User: The target is a predicted Fe-Mo cluster-binding protein of the NifX family, from Bacillota.

Target sequence: MKVAIAVDEGSVAQHFGKCQEYAIFDVLEGRIANLKYVANPGHKPGFLPPYLKGLNVDCIIAGGMGQKALTLFAENNITPILGVSGQVNQVIDDFVQGKIESGVSLCTHPDGQHDGCDGHC

Starting minibinder: SLRELKEGAKELSKDKIRFFIRMLENQLKNIDSGKKSSPIYALANLMFVLGAQNGEILPYDPNKYKGMSKEELRKKLEELIKILKEVLKEKQ

Structure prediction before any mutation:
């Protein structure tokens, strides 16, 4: 299975298409192989999902993506893993172990801030 | 429906099924420790993935699940793990 992570400055990028590069690696029987970094070719409408398919990518890891991108990844049989943050090396290890922690908490404090806190109790 | 979820899971590769099983099992541990945020986002992600395998491109929306109790969330994850394990066994 070949996995791509959208990367900005060593961390998982908030948007799959607005990143500096992709960390691309193989996962085989719980082991990582062939880790390489590929520069983002540029964010054009509809370009990146077929581009990543041409690199034989099976999964894309990012903080998020828009609905058009989700549709194109589905059409290219690339599975999105969303809501991921943190340092890329840690995320790679967590992915292999199935320990991906997802979700940026959208916190709504009692005084009402909308900058993305989930309403957990 | 459970039937539709199982049909979507059949379209996933064995490696993807194994990843999601392990991910959900780790999220059950988060529920046991009292955490709901990561399990909700994992649920939303898997529900999107399974729907897309059936040609149903629905919005990725973790907020849809934030009203679930801890017990409801556990039951849903356990149900999904059972479906994924059944599909994996049938592919072997």
């Amino acid at each position: 299975m070949k996995v791509a992570i959208a990367v900005d400055e060593g961390s998982v990028a908030q948007h799959f298409g607005k990143c500096q590069e992709y960390a691309i690696f193989d996962v085989l029987e719980g082991r990582i192989a062939n880790l390489k970094y590929v520069a983002n070719p540029g964010h054009k409408p509809g370009f990146l999902p077929p581009y990543l398919k041409g690199l034989n990518v099976d999964c894309i890891i990012a903080g998020g993506m828009g609905q058009k991108a989700l549709t194109l990844f589905a059409e290219n049989n690339i599975t999105p893993i969303l809501g991921v943050s943190g340092q890329v090396n840690q995320v790679i290890d967590d992915f292999v172990q199935g320990k991906i922690e997802s979700g940026v908490s959208l916190c709504t404090h009692p005084d009402g801030q909308h900058d993305g806190c989930d309403g957990h109790c | 429906s459970l039937r539709e979820l199982k049909e979507g899971a059949k379209e996933l590769s064995k490696d993807k099924i194994r990843f999601f099983i392990r991910m959900l099992e780790n999220q059950l541990k988060n529920i046991d420790s009292g955490k709901k945020s990561s399990p909700i986002y994992a649920l939303a992600n898997l529900m999107f993935v399974l729907g897309a395998q059936n040609g149903e491109i629905l919005p990725y929306d973790p907020n849809k699940y934030k009203g679930m109790s801890k017990e409801e969330l556990r039951k849903k994850l356990e149900e999904l793990i059972k479906i994924l394990k059944e599909v994996l066994k049938e592919k072997q």

Advisor: All structures here are models, and the changes in binding are computed estimates that no experiment has checked.

User: What does S33K do in the binder?

Advisor: Computed binding stays about level. Neither serine nor lysine at this helix 2 position keeps in touch with the target. The starting sequence remains the working design.

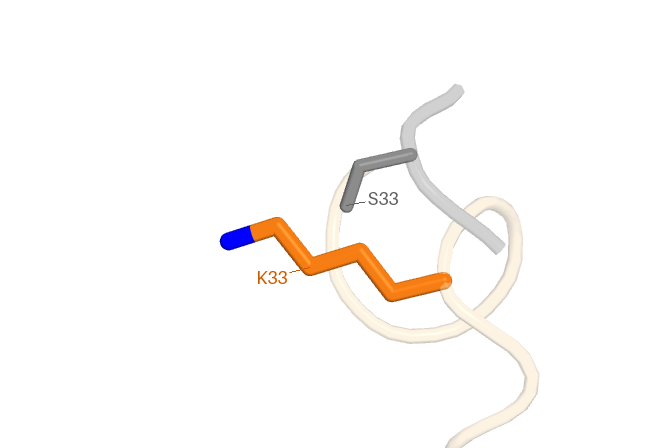
S33K, with no target residue close enough to draw; close-ups show old side chains in gray, new ones in orange and target residues in blue. The close-ups each come from a single predicted structure, whose polar contacts are dashed; the discussion ignores those that don't recur across predictions.

User: And L58E+Y60L?

Advisor: Computed binding goes up, and this candidate becomes the working design. Both positions lie in a loop. Glu58 only grazes target Gln67, as leucine did, while Leu60 keeps tyrosine's contacts with target Leu70 and Leu82. Binder Tyr41 also reaches target Gly83. Leucine plausibly suits that hydrophobic patch, but neither mutation can be credited alone.

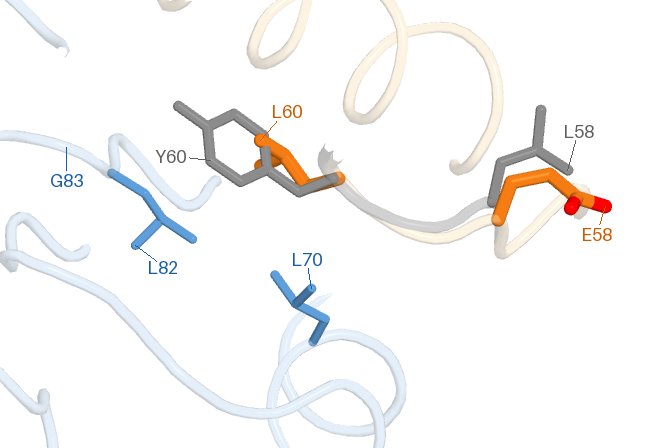
L58E+Y60L with target Leu70, Leu82 and Gly83.

User: What about S38F, in helix 3?

Advisor: Computed binding goes down. Ser38 hydrogen-bonds to the backbone of target Ser102, whereas phenylalanine merely rests against Glu101 and Ser102. Binder Gln27 also loses its bond to the target's Ile100 backbone. The ring may be too bulky for this polar loop.

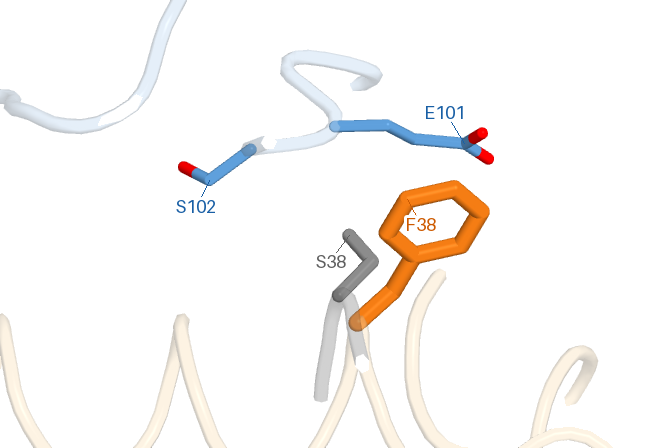
S38F with target Glu101 and Ser102.

User: How does K14L+V49A fare?

Advisor: It raises computed binding, so both mutations join the working design. Position 14 stays off the target, and Ala49 in helix 3 only brushes target Thr79, where valine sat snugly. Binder Gln53 gains a hydrogen bond to target Asn77, while binder Asn45 loses one to the Pro80 backbone. A smaller residue may let the helix settle differently, though K14L could also contribute.

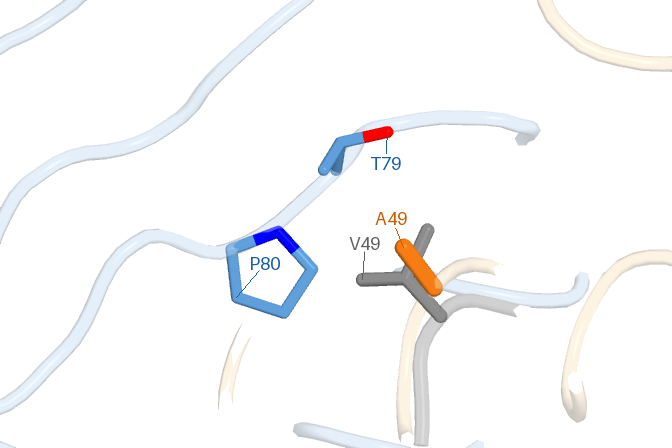
V49A with target Thr79 and Pro80.

User: What happens with L5K+P39L?

Advisor: Computed binding hardly moves, and the pair is left out. These positions, in helices 1 and 3, make no lasting target contact before or after. Elsewhere, gains such as binder Pro59 meeting target Gln67 accompany losses such as binder Ser38's bond to target Glu101.

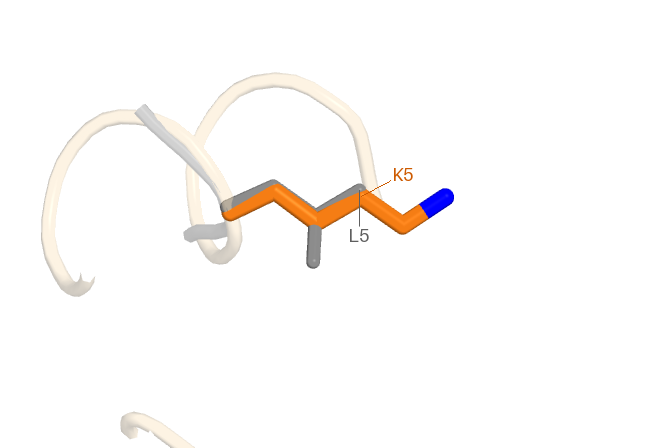
L5K, with no target residue near enough to draw.

User: And N45T+F48L, both in helix 3?

Advisor: Computed binding falls sharply. Thr45 still touches target Ile81 but lacks asparagine's hydrogen bond to the Leu82 backbone. Leu48 keeps target Pro80 but loses Leu70. Binder Tyr41 picks up a bond to that backbone, yet binder Lys16 and Phe20 lose packing. The shorter side chains probably reach less well, though their effects cannot be separated.

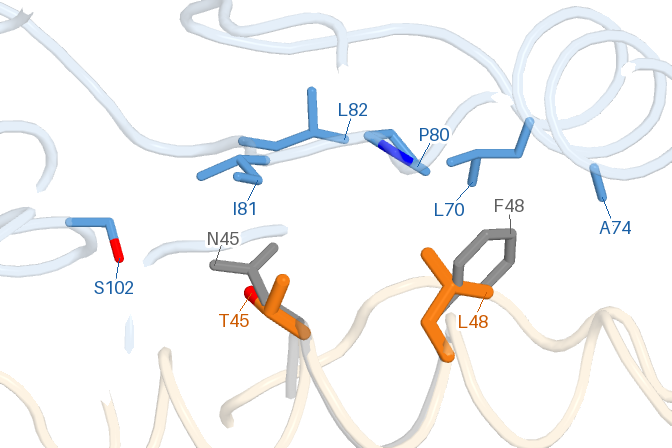
N45T+F48L with target Leu70, Ala74, Pro80, Ile81 and Leu82.

User: What does K16N+Q27R do in helix 2?

Advisor: Computed binding drops steeply, and the complex can no longer be modeled reliably. In the working design, Lys16 hydrogen-bonds to target Thr79 and the backbones of Asp58 and Asn77, while Gln27 bonds to the Ile100 backbone. Asparagine lacks lysine's reach and charge, and arginine is bulkier than glutamine, so either could be responsible.

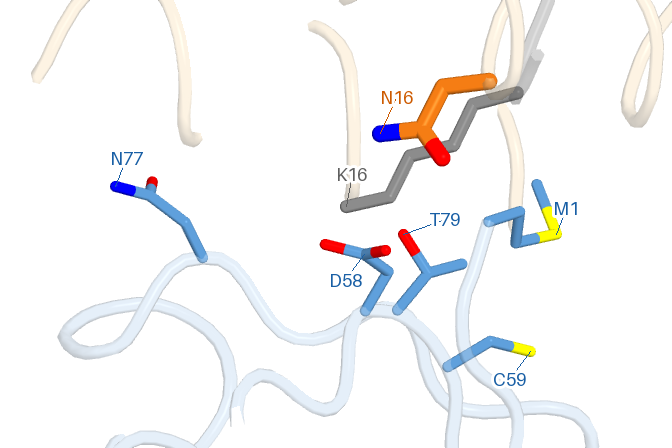
K16N with target Asp58, Cys59, Asn77 and Thr79.

User: How about N26Q+F48Y?

Advisor: This pair lowers computed binding. Asn26 in helix 2 bonds to the backbones of target Gln97 and Gly98, but the longer glutamine only skims Lys99. Tyr48 preserves the contacts with target Leu70 and Pro80 and adds a bond to the Leu70 backbone. Losing asparagine's fit is a plausible cause, although tyrosine is not cleared.

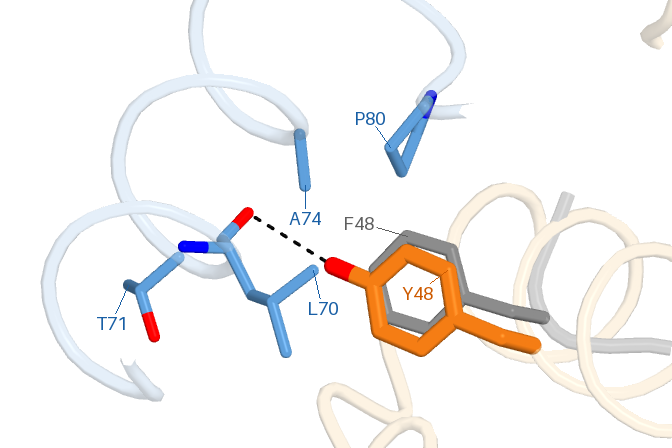
F48Y with target Leu70, Thr71, Ala74 and Pro80.

User: What about M23R?

Advisor: Computed binding goes down a long way. Met23 in helix 2 lightly touches target Gly98. Arginine instead hydrogen-bonds to Ser102, and binder Tyr41 loses target Gly83. Placing a charge near the target's hydrophobic Ile81 and Ile100 may cost more than the new bond repays.

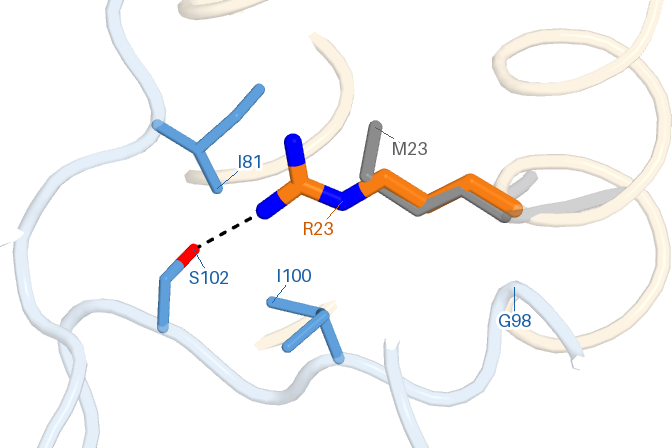
M23R with target Ile81, Gly98, Ile100 and Ser102.

User: And R22H+Q53L?

Advisor: Computed binding plunges, with no dependable placement of the binder. Arg22 in helix 2 had lain loosely along target Val96, Gln97 and Gly98, and Gln53 in helix 3 had bonded to target Asn77. Histidine is shorter and leucine cannot form that bond, but which matters more is unresolved.

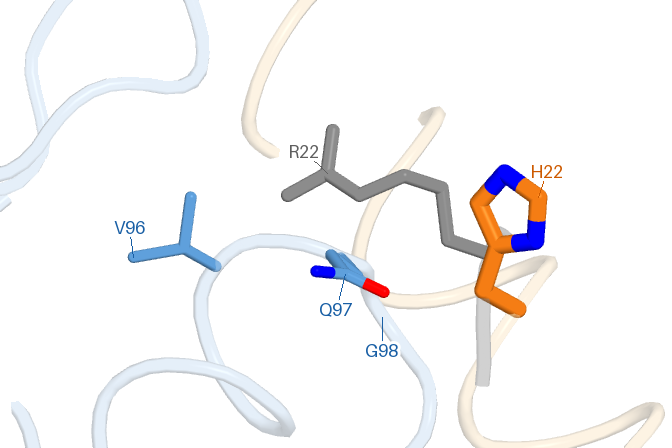
R22H with target Val96, Gln97 and Gly98.

User: What does Q27M do?

Advisor: There is a large fall in computed binding. Methionine cannot replace glutamine's hydrogen bond to the target's Ile100 backbone and makes no stable contact. Binder Ser38 also loses its bonds to target Glu101 and Ser102, and binder Asp15 leaves target Met1. Together with the arginine candidate, this suggests a need for glutamine's particular length and amide.

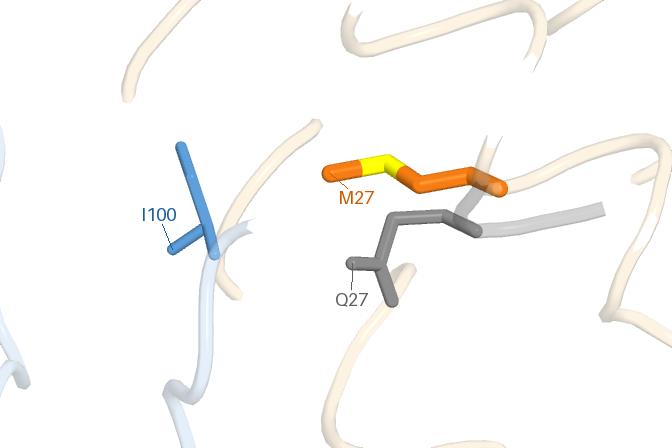
Q27M with target Ile100.

User: How does K35F+I57V, at two loop positions, compare?

Advisor: Computed binding is essentially unchanged, so the working design stands. Phe35 gives up lysine's faint contact with target Glu101. Val57 sits against target Thr71 as isoleucine did, and its backbone bonds to Gln67. A slightly smaller hydrophobic residue seems tolerated there.

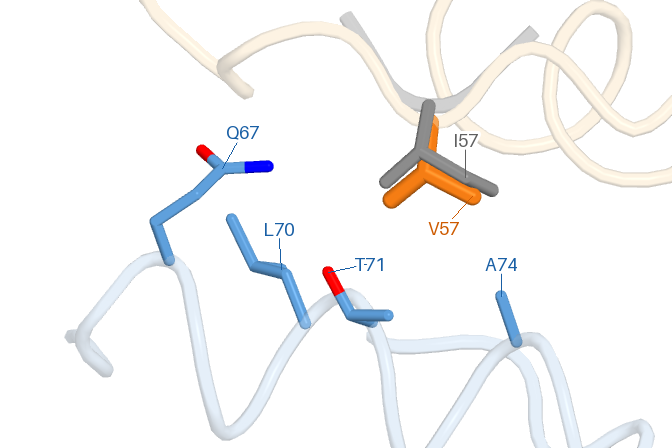
I57V with target Gln67, Leu70, Thr71 and Ala74.

User: And N30E, in helix 2?

Advisor: Computed binding holds about steady, and the mutation is not kept. Glutamate loses asparagine's slight contact with target Glu101, perhaps through charge repulsion. Binder Ser38 loses its bonds to target Glu101 and Ser102, while binder Met23 and Tyr41 gain packing with target Ile100 and Leu82, respectively. Ser38's bonds therefore seem dispensable in some settings.

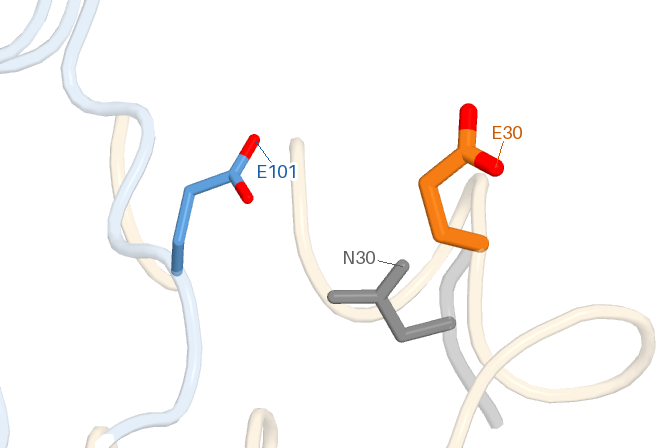
N30E with target Glu101.

User: What comes of K16Q+A49V?

Advisor: Computed binding goes down heavily, and the models give no trustworthy complex. Glutamine removes the charged lysine tip that bonded around target Asp58, Asn77 and Thr79. Valine restores bulk beside Thr79, but earlier designs docked with Val49, so losing Lys16 is the likelier cause.

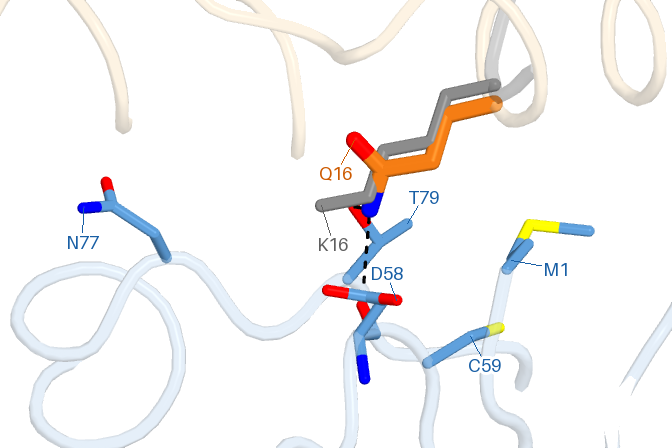
K16Q with target Asp58, Cys59, Asn77 and Thr79.

User: What about F48V+I57T?

Advisor: Computed binding declines. Val48 scarcely reaches target Leu70 and Pro80, which phenylalanine covered. Thr57 keeps its contact with target Thr71 and adds hydrogen bonds to it and to Gln67, but binder Leu60 loses target Leu70 and binder Gln53 loses target Asn77. The new polar contacts may not make up for thinner hydrophobic packing.

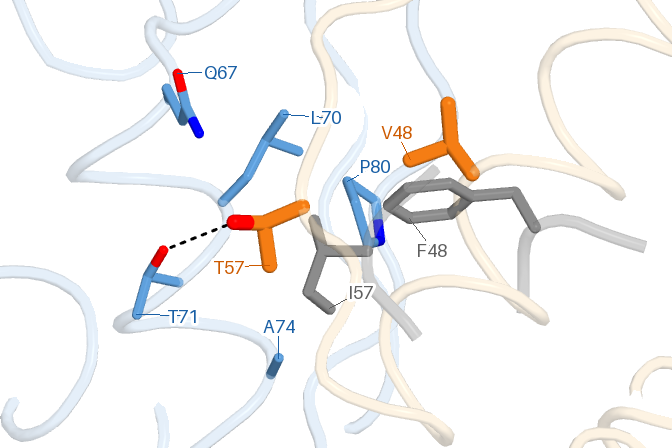
F48V+I57T with target Gln67, Leu70, Thr71, Ala74 and Pro80.

User: And E11G, in helix 1?

Advisor: Computed binding goes up, and the mutation enters the working design. Neither glutamate nor glycine holds a target contact. Elsewhere, binder Ser37 gains a bond to the target's Gly103 backbone, Tyr41 meets target Leu82, and Ile57 meets target Ala74. The effect appears indirect, and the contacts do not reveal how it arises.

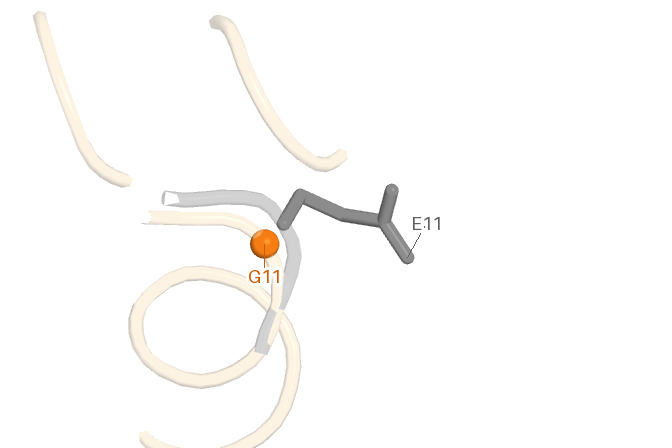
E11G, with no target residue within drawing range.

User: Which design is best overall, and what does this target want?

Advisor: The best combines E11G+K14L+V49A+L58E+Y60L. Its computed binding is far above the start's, and its interface is modeled with confidence.

Final sequence: SLRELKEGAKGLSLDKIRFFIRMLENQLKNIDSGKKSSPIYALANLMFALGAQNGEIEPLDPNKYKGMSKEELRKKLEELIKILKEVLKEKQ

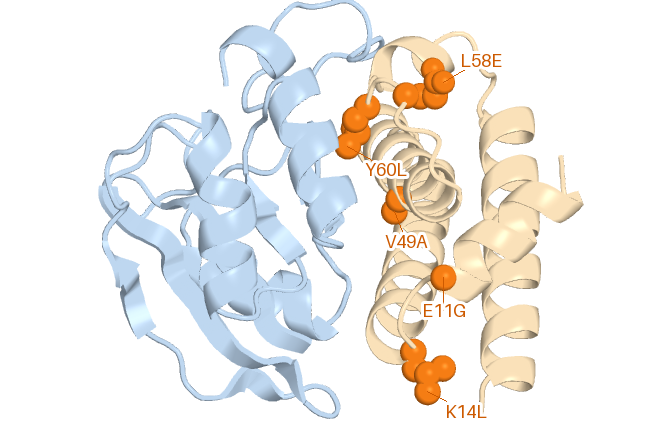
The final complex, with the target pale blue, the binder pale orange and side chains that differ from the start as orange spheres.

The predictions favor a binder that combines hydrogen bonds to the target's backbone with hydrophobic packing. On binder helix 2, they favor a long, positive Lys16 near target Asp58 and Thr79, and the amides of Asn26 and Gln27 along target Gln97 to Ile100. Binder Phe19 and Phe20, never varied, cover target Ile81, and Arg22 reaches the Val96 backbone.

On helix 3, they favor a small Ser38, the amides of Asn45 and Gln53 facing target Leu82 and Asn77, and Phe48 over target Leu70 and Pro80. Hydrophobic loop residues at binder positions 57 and 60 extend that packing. Much of this rests on paired mutations, with the most direct evidence at binder positions 23, 27 and 38.

The predictions argue against arginine at 23, a bulky ring at 38, replacing Lys16 or Gln27, and shrinking Phe48. An added hydrogen bond does not by itself mean better computed binding, and all the retained mutations sit at positions that now touch the target lightly, keep their old contacts or lie off the interface.